Engineer: The target is a YdhG-like domain-containing protein: MAKFATVQDYLASLPESQREIAGELLPLIEAALPGAGAVWQGHPVWSLGPAPGSSPVCYVKAYSTYVTFGFWRGQEIADPSGRLEPGARQMAGVKLRTPADIDAEAFSTWLHAARDLEGRTAG

The starting binder is a nanobody, numbered sequentially along its chain: QWQLVESGGGLVQAGGSLRLSCTASGFTFSKLYMGWYRQTAGNEREWVAFITTRGTTVYADSVKGRFTISRDNAKNTVYLQMNSLKPEDTAVYYCAALARLSTTFSWGQGTPVTVSS

The two are predicted to dock like this:
């Protein structure tokens, strides 16, 4: 059974420090991907397809000491900052330990690029 | 209930300036993330600018260097200063608000801006 029904439920469950990080991320994500978020596989995922996890763009997942902000096509995004760390397949993300780790301009650029990439292929 | 009311739109020549205002009433303004979007007929709303509760600003590439978003929490108002306007900036401009930890934007009614050659 899913532990959290909504993105808001997941975020509200976090310890205060991680909730602060997520609270600063969420507006940036929703600006780029309005209404696209759902809990999928136990954490928030923003997707362009008809169901959560279909044509996924990005996710947020909290761990004990950091929050990961990740992109399914993160290796395909231009990232002059070099902050995106490559993962499996085409994925890349960043670990955030305080709200100061959030670069609103860089992250918004990533979000809009990732949305555009997925929008071209999800159609 | 809350409201977002835009003002300051109008007709201006290319190269000119306009300042849009959006006044919010209802819940606590200082905890709202505020943004501006714009829309032309038959198209989706396009994000223009966003300002966080801490005053950090973010802009779409098409408006960087020309537009400035700001907020005055004492007046429950967010502004969009639009300089060096181009005909491509012609649109209906919408104020948007997002509460902390919410995934649902609240929208104003829109204020039309026309930039003529």
């Amino acid at each position: 059974m899913a532990k959290f029904a909504t993105v808001q439920d997941y975020l509200a469950s976090l310890p205060e420090s991680q909730r602060e990080i997520a609270g600063e991320l969420l507006p940036l994500i929703e600006a780029a991907l309005p209404g696209a978020g759902a809990v999928w596989q136990g954490h928030p995922v923003w997707s362009l397809g008809p169901a959560p996890g279909s044509s996924p763009v990005c996710y947020v997942k909290a761990y004990s000491t950091y929050v990961t902000f990740g992109f399914w096509r993160g290796q395909e995004i231009a990232d002059p900052s070099g902050r995106l760390e490559p993962g499996a397949r085409q994925m890349a993300g960043v670990k955030l330990r305080t709200p100061a780790d959030i670069d609103a301009e860089a992250f918004s650029t990533w979000l809009h690029a990732a949305r555009d990439l997925e929008g071209r292929t999800a159609g | 209930q809350w409201q977002l009311v835009e003002s300051g739109g109008g007709l201006v020549q290319a190269g000119g300036s306009l300042r849009l205002s959006c006044t919010a009433s209802g819940f606590t303004f200082s905890k709202l993330y505020m943004g501006w979007y714009r829309q032309t007929a038959g198209n989706e709303r396009e994000w223009v600018a966003f300002i966080t509760t801490r005053g950090t600003t973010v802009y779409a590439d098409s408006v960087k260097g020309r537009f400035t978003i700001s907020r005055d929490n004492a007046k429950n108002t967010v502004y969009l200063q639009m300089n060096s306007l181009k005909p491509e900036d012609t649109a209906v401009y919408y104020c948007a608000a997002l509460a902390r930890l919410s995934t649902t934007f609240s929208w104003g009614q829109g204020t039309p801006v026309t930039v003529s050659s």

Analyst: Every structure and effect described here comes from computational prediction, not measurement.

Engineer: Does the binder substitution V58I make association with the target less stable?

Analyst: No, predicted stability is about the same. In CDR2, valine rests against target A104, whereas isoleucine meets S108. Binder F50 gains target A31, but binder K64 loses its salt bridge to target E105. These changes may offset each other, and the starting design remains the current lead.

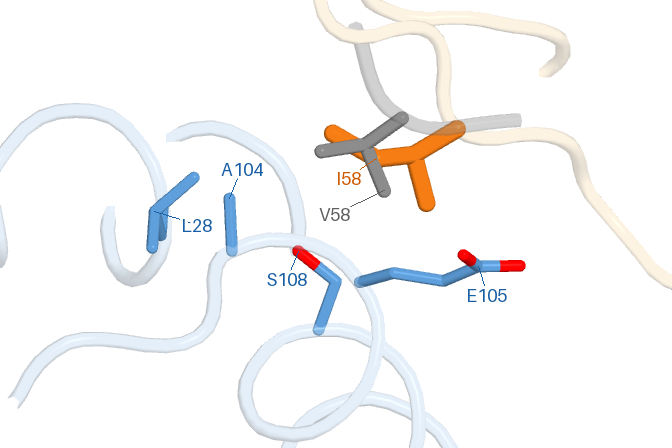
V58I, with the old side chain gray, the new one orange and target L28, A104, E105 and S108 blue. The close-ups each come from a single predicted structure, whose polar contacts are dashed; the discussion ignores those that don't recur across predictions.

Engineer: Does V58S strengthen binding?

Analyst: No, predicted binding gets far weaker. The variant cannot be placed reliably on the target, so its contacts are unknown. Small, polar serine may be a poor replacement for valine's nonpolar contact with target A104.

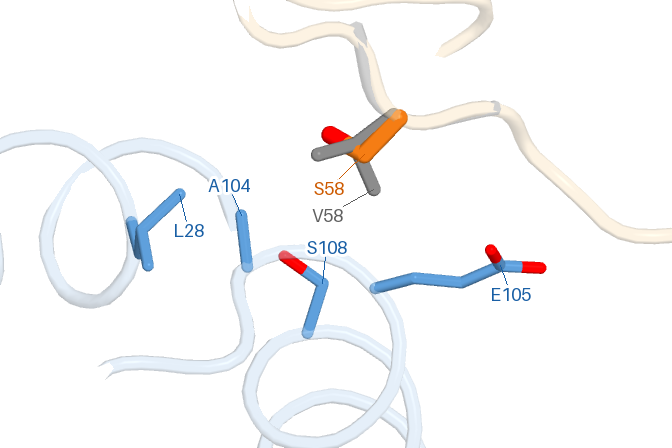
V58S laid onto the earlier design's pose, near target L28, A104, E105 and S108.

Engineer: What is your verdict on T103H: a help, a hindrance or neither?

Analyst: A large hindrance, as modelled. T103 in CDR3 nestles against target V7, L26 and E30. Histidine yields no trustworthy complex, perhaps because its ring needs more room than threonine does.

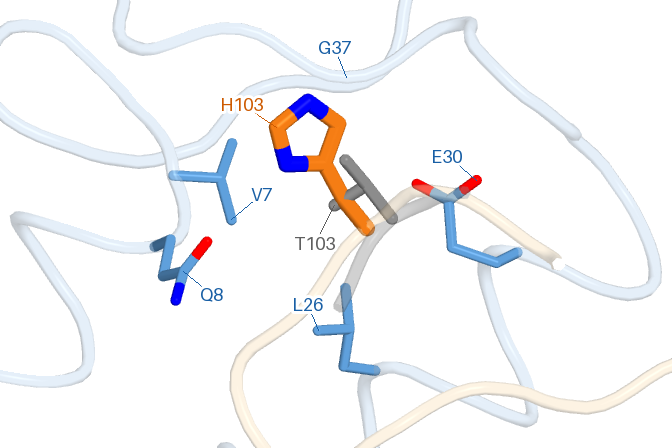
T103H beside target V7, L26 and E30.

Engineer: Tell me plainly whether L101Q helps or harms binding.

Analyst: It harms predicted binding greatly. This CDR3 leucine lies against target L11 and R19, and with glutamine the binder's placement becomes uncertain. A polar amide probably suits that patch less than a hydrocarbon does.

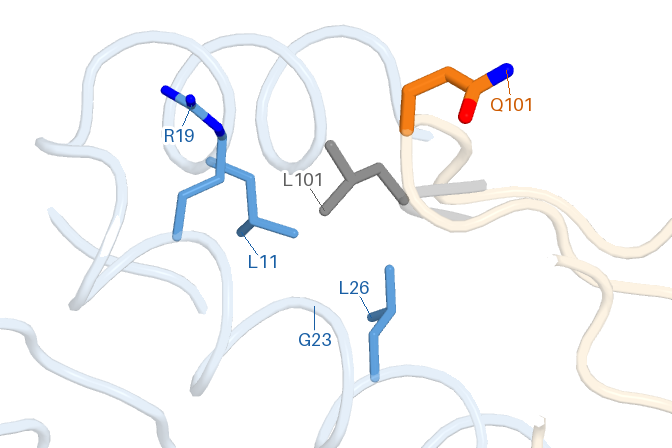
L101Q beside target L11, R19, G23 and L26.

Engineer: Claim: Y33H binds better than the current lead. Agree or disagree?

Analyst: Agree, it is predicted to bind better, and it becomes the current lead. In CDR1, histidine keeps tyrosine's hydrogen bond to the target G23 backbone and its packing on P27, but loses the hydrogen bond to E24. Binder R54, L101 and F105 gain packing on target E24, A22 and P34, respectively, so the smaller ring may let neighbouring loops settle closer.

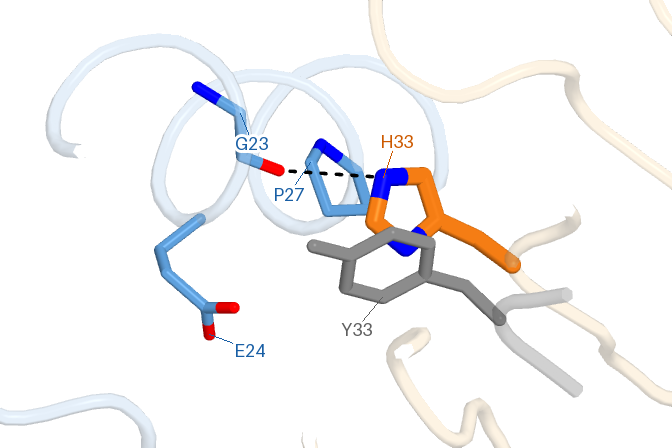
Y33H beside target G23, E24 and P27.

Engineer: Does V58M make the association less stable?

Analyst: Yes, the modelled association is less stable. Binder V58 now touches target L28 and A104, and methionine touches both too, while binder R54 gains a salt bridge to target E20. The contacts don't explain the decline.

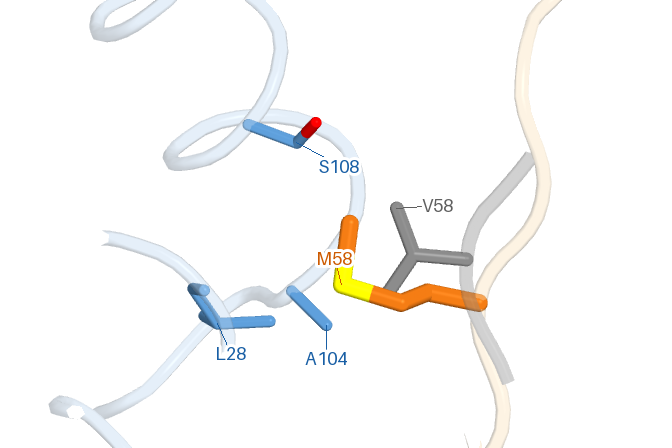
V58M beside target L28, A104 and S108.

Engineer: Does S102Y strengthen binding?

Analyst: No, binding is expected to weaken. S102 in CDR3 only grazes target Q8, L26 and E30, while tyrosine leans on Q8. Fitting a bulky ring into the loop may cost more than that contact returns.

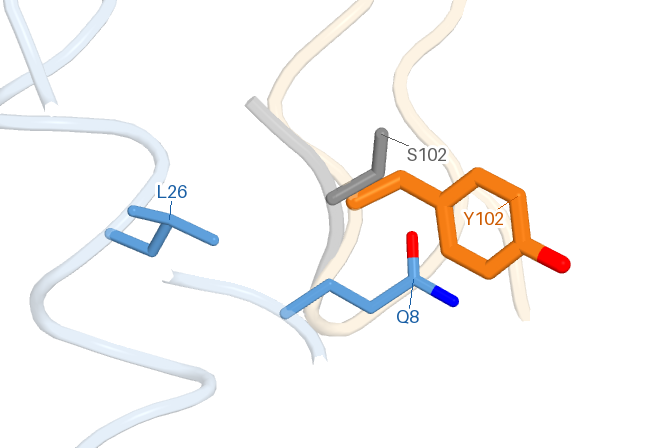
S102Y beside target Q8 and L26.

Engineer: Is F50Y a help, a hindrance or neither?

Analyst: A predicted hindrance. F50 in CDR2 sits against target P27, and tyrosine reaches both P27 and L28. The added hydroxyl may be poorly accommodated beside these nonpolar residues.

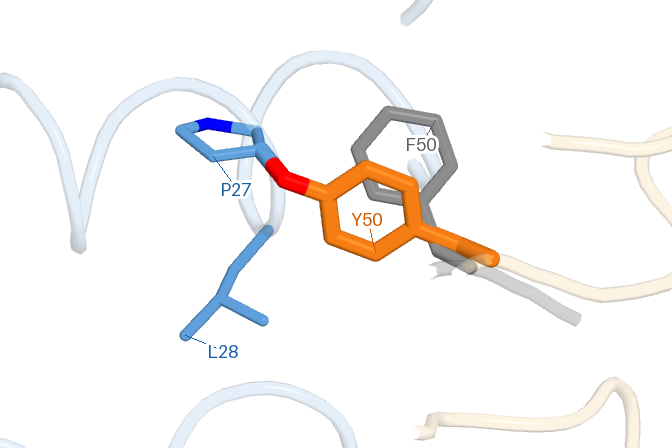
F50Y beside target P27 and L28.

Engineer: Tell me whether V58E helps or harms.

Analyst: It harms computed binding severely, leaving no dependable arrangement of the two proteins. Glutamate would put a charge where valine meets target L28 and A104, and nearby target E105 might repel it.

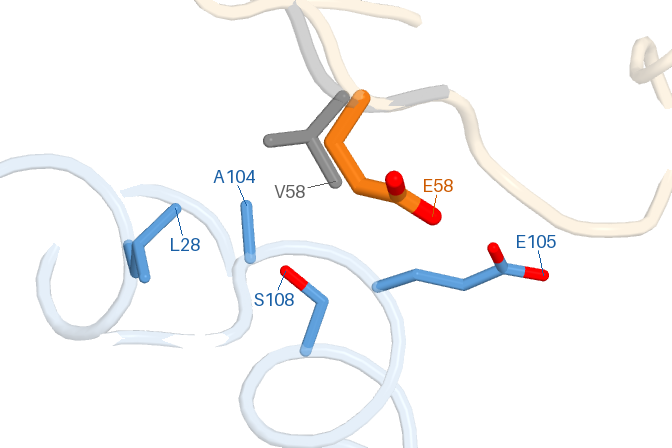
V58E beside target L28, A104, E105 and S108.

Engineer: Claim: F105L binds better than the current lead. Agree or disagree?

Analyst: Agree, predicted binding is far better, and the substitution is kept alongside Y33H. The CDR3 phenylalanine touches target E30 and P34, while leucine has no consistent partner. Other CDR3 contacts go too, but binder F50 gains target A31, binder T52 packs against target E24, and binder R54 makes a backbone hydrogen bond to that glutamate. Removing the ring may let CDR2 seat better.

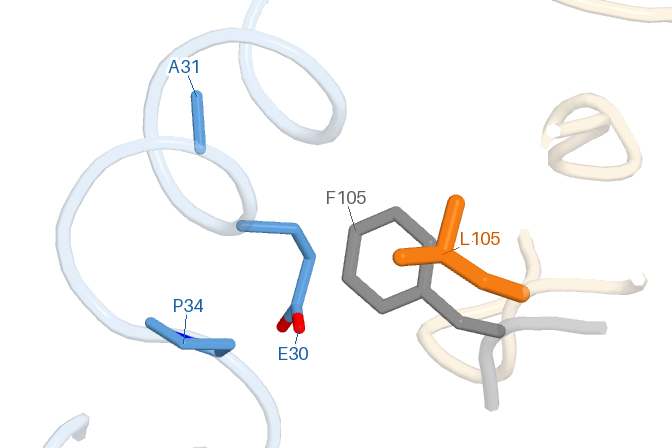
F105L beside target E30, A31 and P34.

Engineer: Does T56L make the association less stable?

Analyst: No, it is predicted to become more stable, so this step gives the new lead. Threonine in CDR2 only skims target E24 and A104, whereas leucine reaches I102 in a target loop, a plausible hydrophobic gain. Binder H33 adds packing on target E24, binder T53 adds a backbone hydrogen bond to it, and binder L105 now meets target E30.

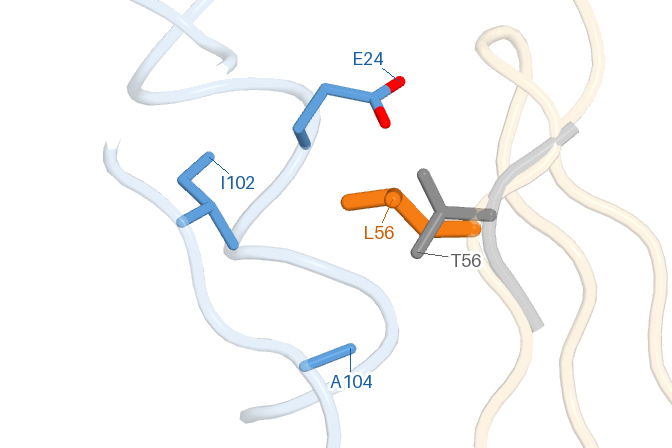
T56L beside target E24, I102 and A104.

Engineer: Does H33G strengthen binding?

Analyst: No, modelled binding is much weaker, with no convincing placement. Histidine hydrogen-bonds to the target G23 backbone and covers E24 and P27. Glycine has no side chain for either job and may also loosen CDR1.

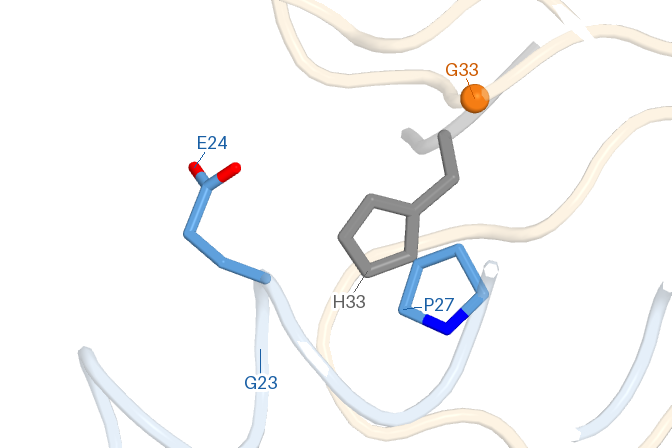
H33G beside target G23, E24 and P27.

Engineer: Your verdict on L101E: help, hindrance or neither?

Analyst: A major hindrance in the prediction. Leucine now contacts target L11, A12 and R19, and glutamate leaves the complex unresolved, despite the chance of pairing with that arginine. As with glutamine, lost nonpolar packing is the likely cause.

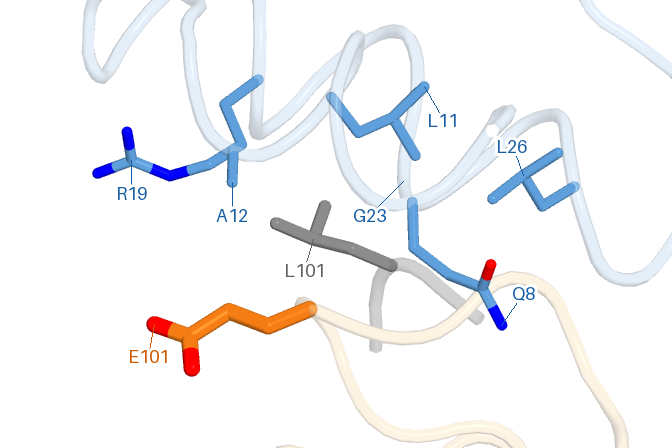
L101E beside target L11, A12 and R19.

Engineer: Plainly, does L98V help or harm?

Analyst: It harms predicted binding badly. L98 in CDR3 rests on target L26 and P27, and the valine variant has no reliable position on the target. Valine is also hydrophobic, but may be too short to reach this helix.

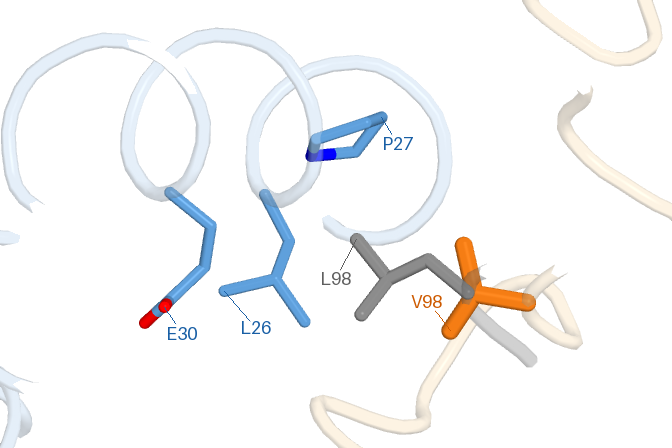
L98V beside target L26, P27 and E30.

Engineer: Claim: F50L binds better than the current lead. Agree or disagree?

Analyst: Disagree; it is expected to bind far worse. Phenylalanine covers target P27 and A31, while leucine meets P27 and L28. CDR3 gains some packing, but binder T52 and T53 lose interactions with target E24, and binder R54 stops packing against target E20. The ring may help hold CDR2 in register.

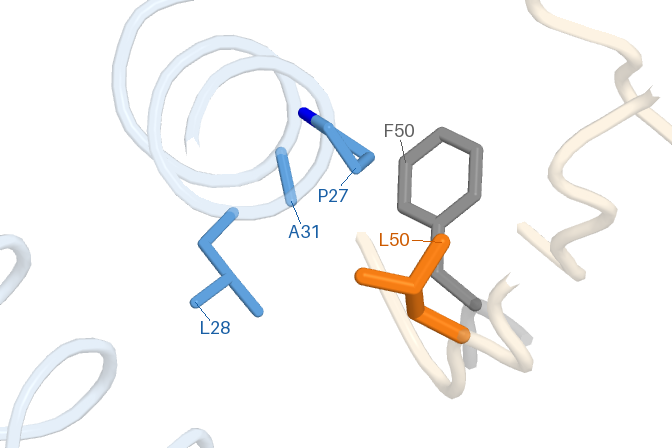
F50L beside target P27, L28 and A31.

Engineer: On the current lead, does F50Y make the association less stable?

Analyst: Yes, far less stable as computed. Phenylalanine's fit against target P27 and A31 gives way to an uncertain complex. The hydroxyl again seems unwelcome on this nonpolar surface.

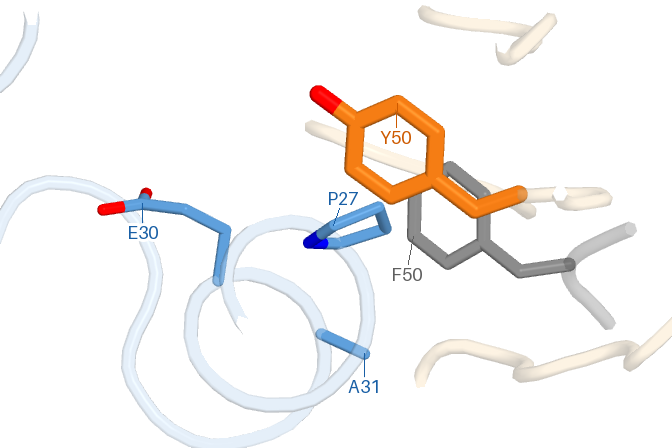
F50Y beside target P27, E30 and A31.

Engineer: Does T52F strengthen binding?

Analyst: No, predicted binding falls sharply, and no credible arrangement emerges. T52 in CDR2 hydrogen-bonds to target E24 and fits against E24 and P27. Phenylalanine lacks the hydroxyl and probably crowds the helix.

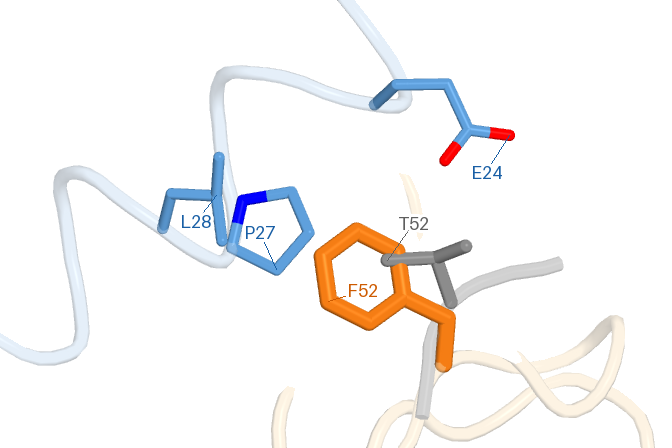
T52F beside target E24, P27 and L28.

Engineer: Is S102G a help, a hindrance or neither?

Analyst: A large predicted hindrance, leaving the binder's position in doubt. Serine only brushes target Q8 and L26, so direct contacts don't account for it. Glycine may make the loop between binder L101 and T103 too flexible.

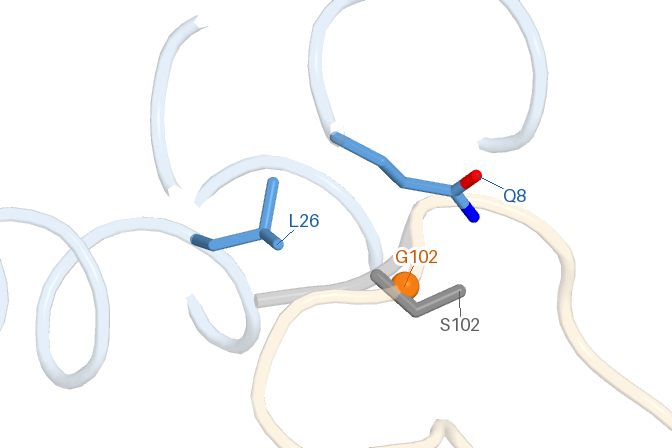
S102G beside target Q8 and L26.

Engineer: Which design is best overall?

Analyst: Y33H+T56L+F105L, which has a confidently modelled interface and is predicted to bind far better than the start: QWQLVESGGGLVQAGGSLRLSCTASGFTFSKLHMGWYRQTAGNEREWVAFITTRGLTVYADSVKGRFTISRDNAKNTVYLQMNSLKPEDTAVYYCAALARLSTTLSWGQGTPVTVSS

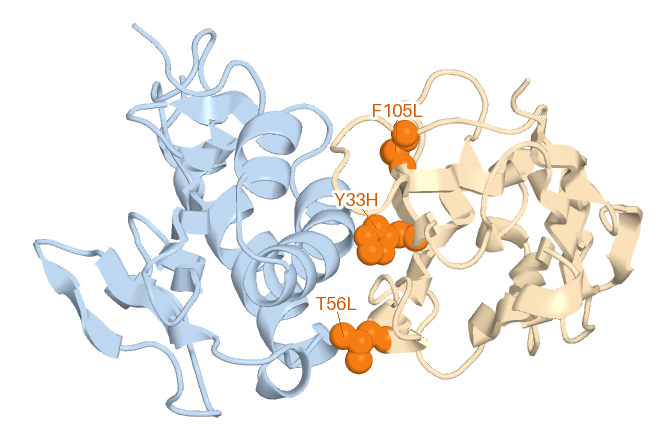
The final complex, with the target pale blue, the binder pale orange and the side chains of Y33H+T56L+F105L as orange spheres.

Engineer: What does this target want from a binder?

Analyst: The predictions favor nonpolar packing around target P27, with polar partners for G23 and E24 on the same helix. On the binder, that means phenylalanine at 50, leucine at 98, histidine at 33 and a compact hydrogen-bonding threonine at 52. Binder T53 and R54 also bond to target E24. Binder R54, K64 and R100 form salt bridges with target E20, E105 and E16, respectively, though no step isolates their value.

Around that centre, the predictions favor binder leucines at 56, facing target I102, and at 101, facing target L11, A12 and R19. They also favor valine or isoleucine at binder position 58, leucine over phenylalanine at 105, and keeping the small S102 and T103.

In the binder, they argue against polar or acidic residues at 58 and 101, methionine at 58, rings at 52, 102 and 103, and glycine at 33 or 102. Even the conservative-looking F50Y, F50L and L98V are predicted to weaken binding, so shape appears to matter as much as hydrophobicity.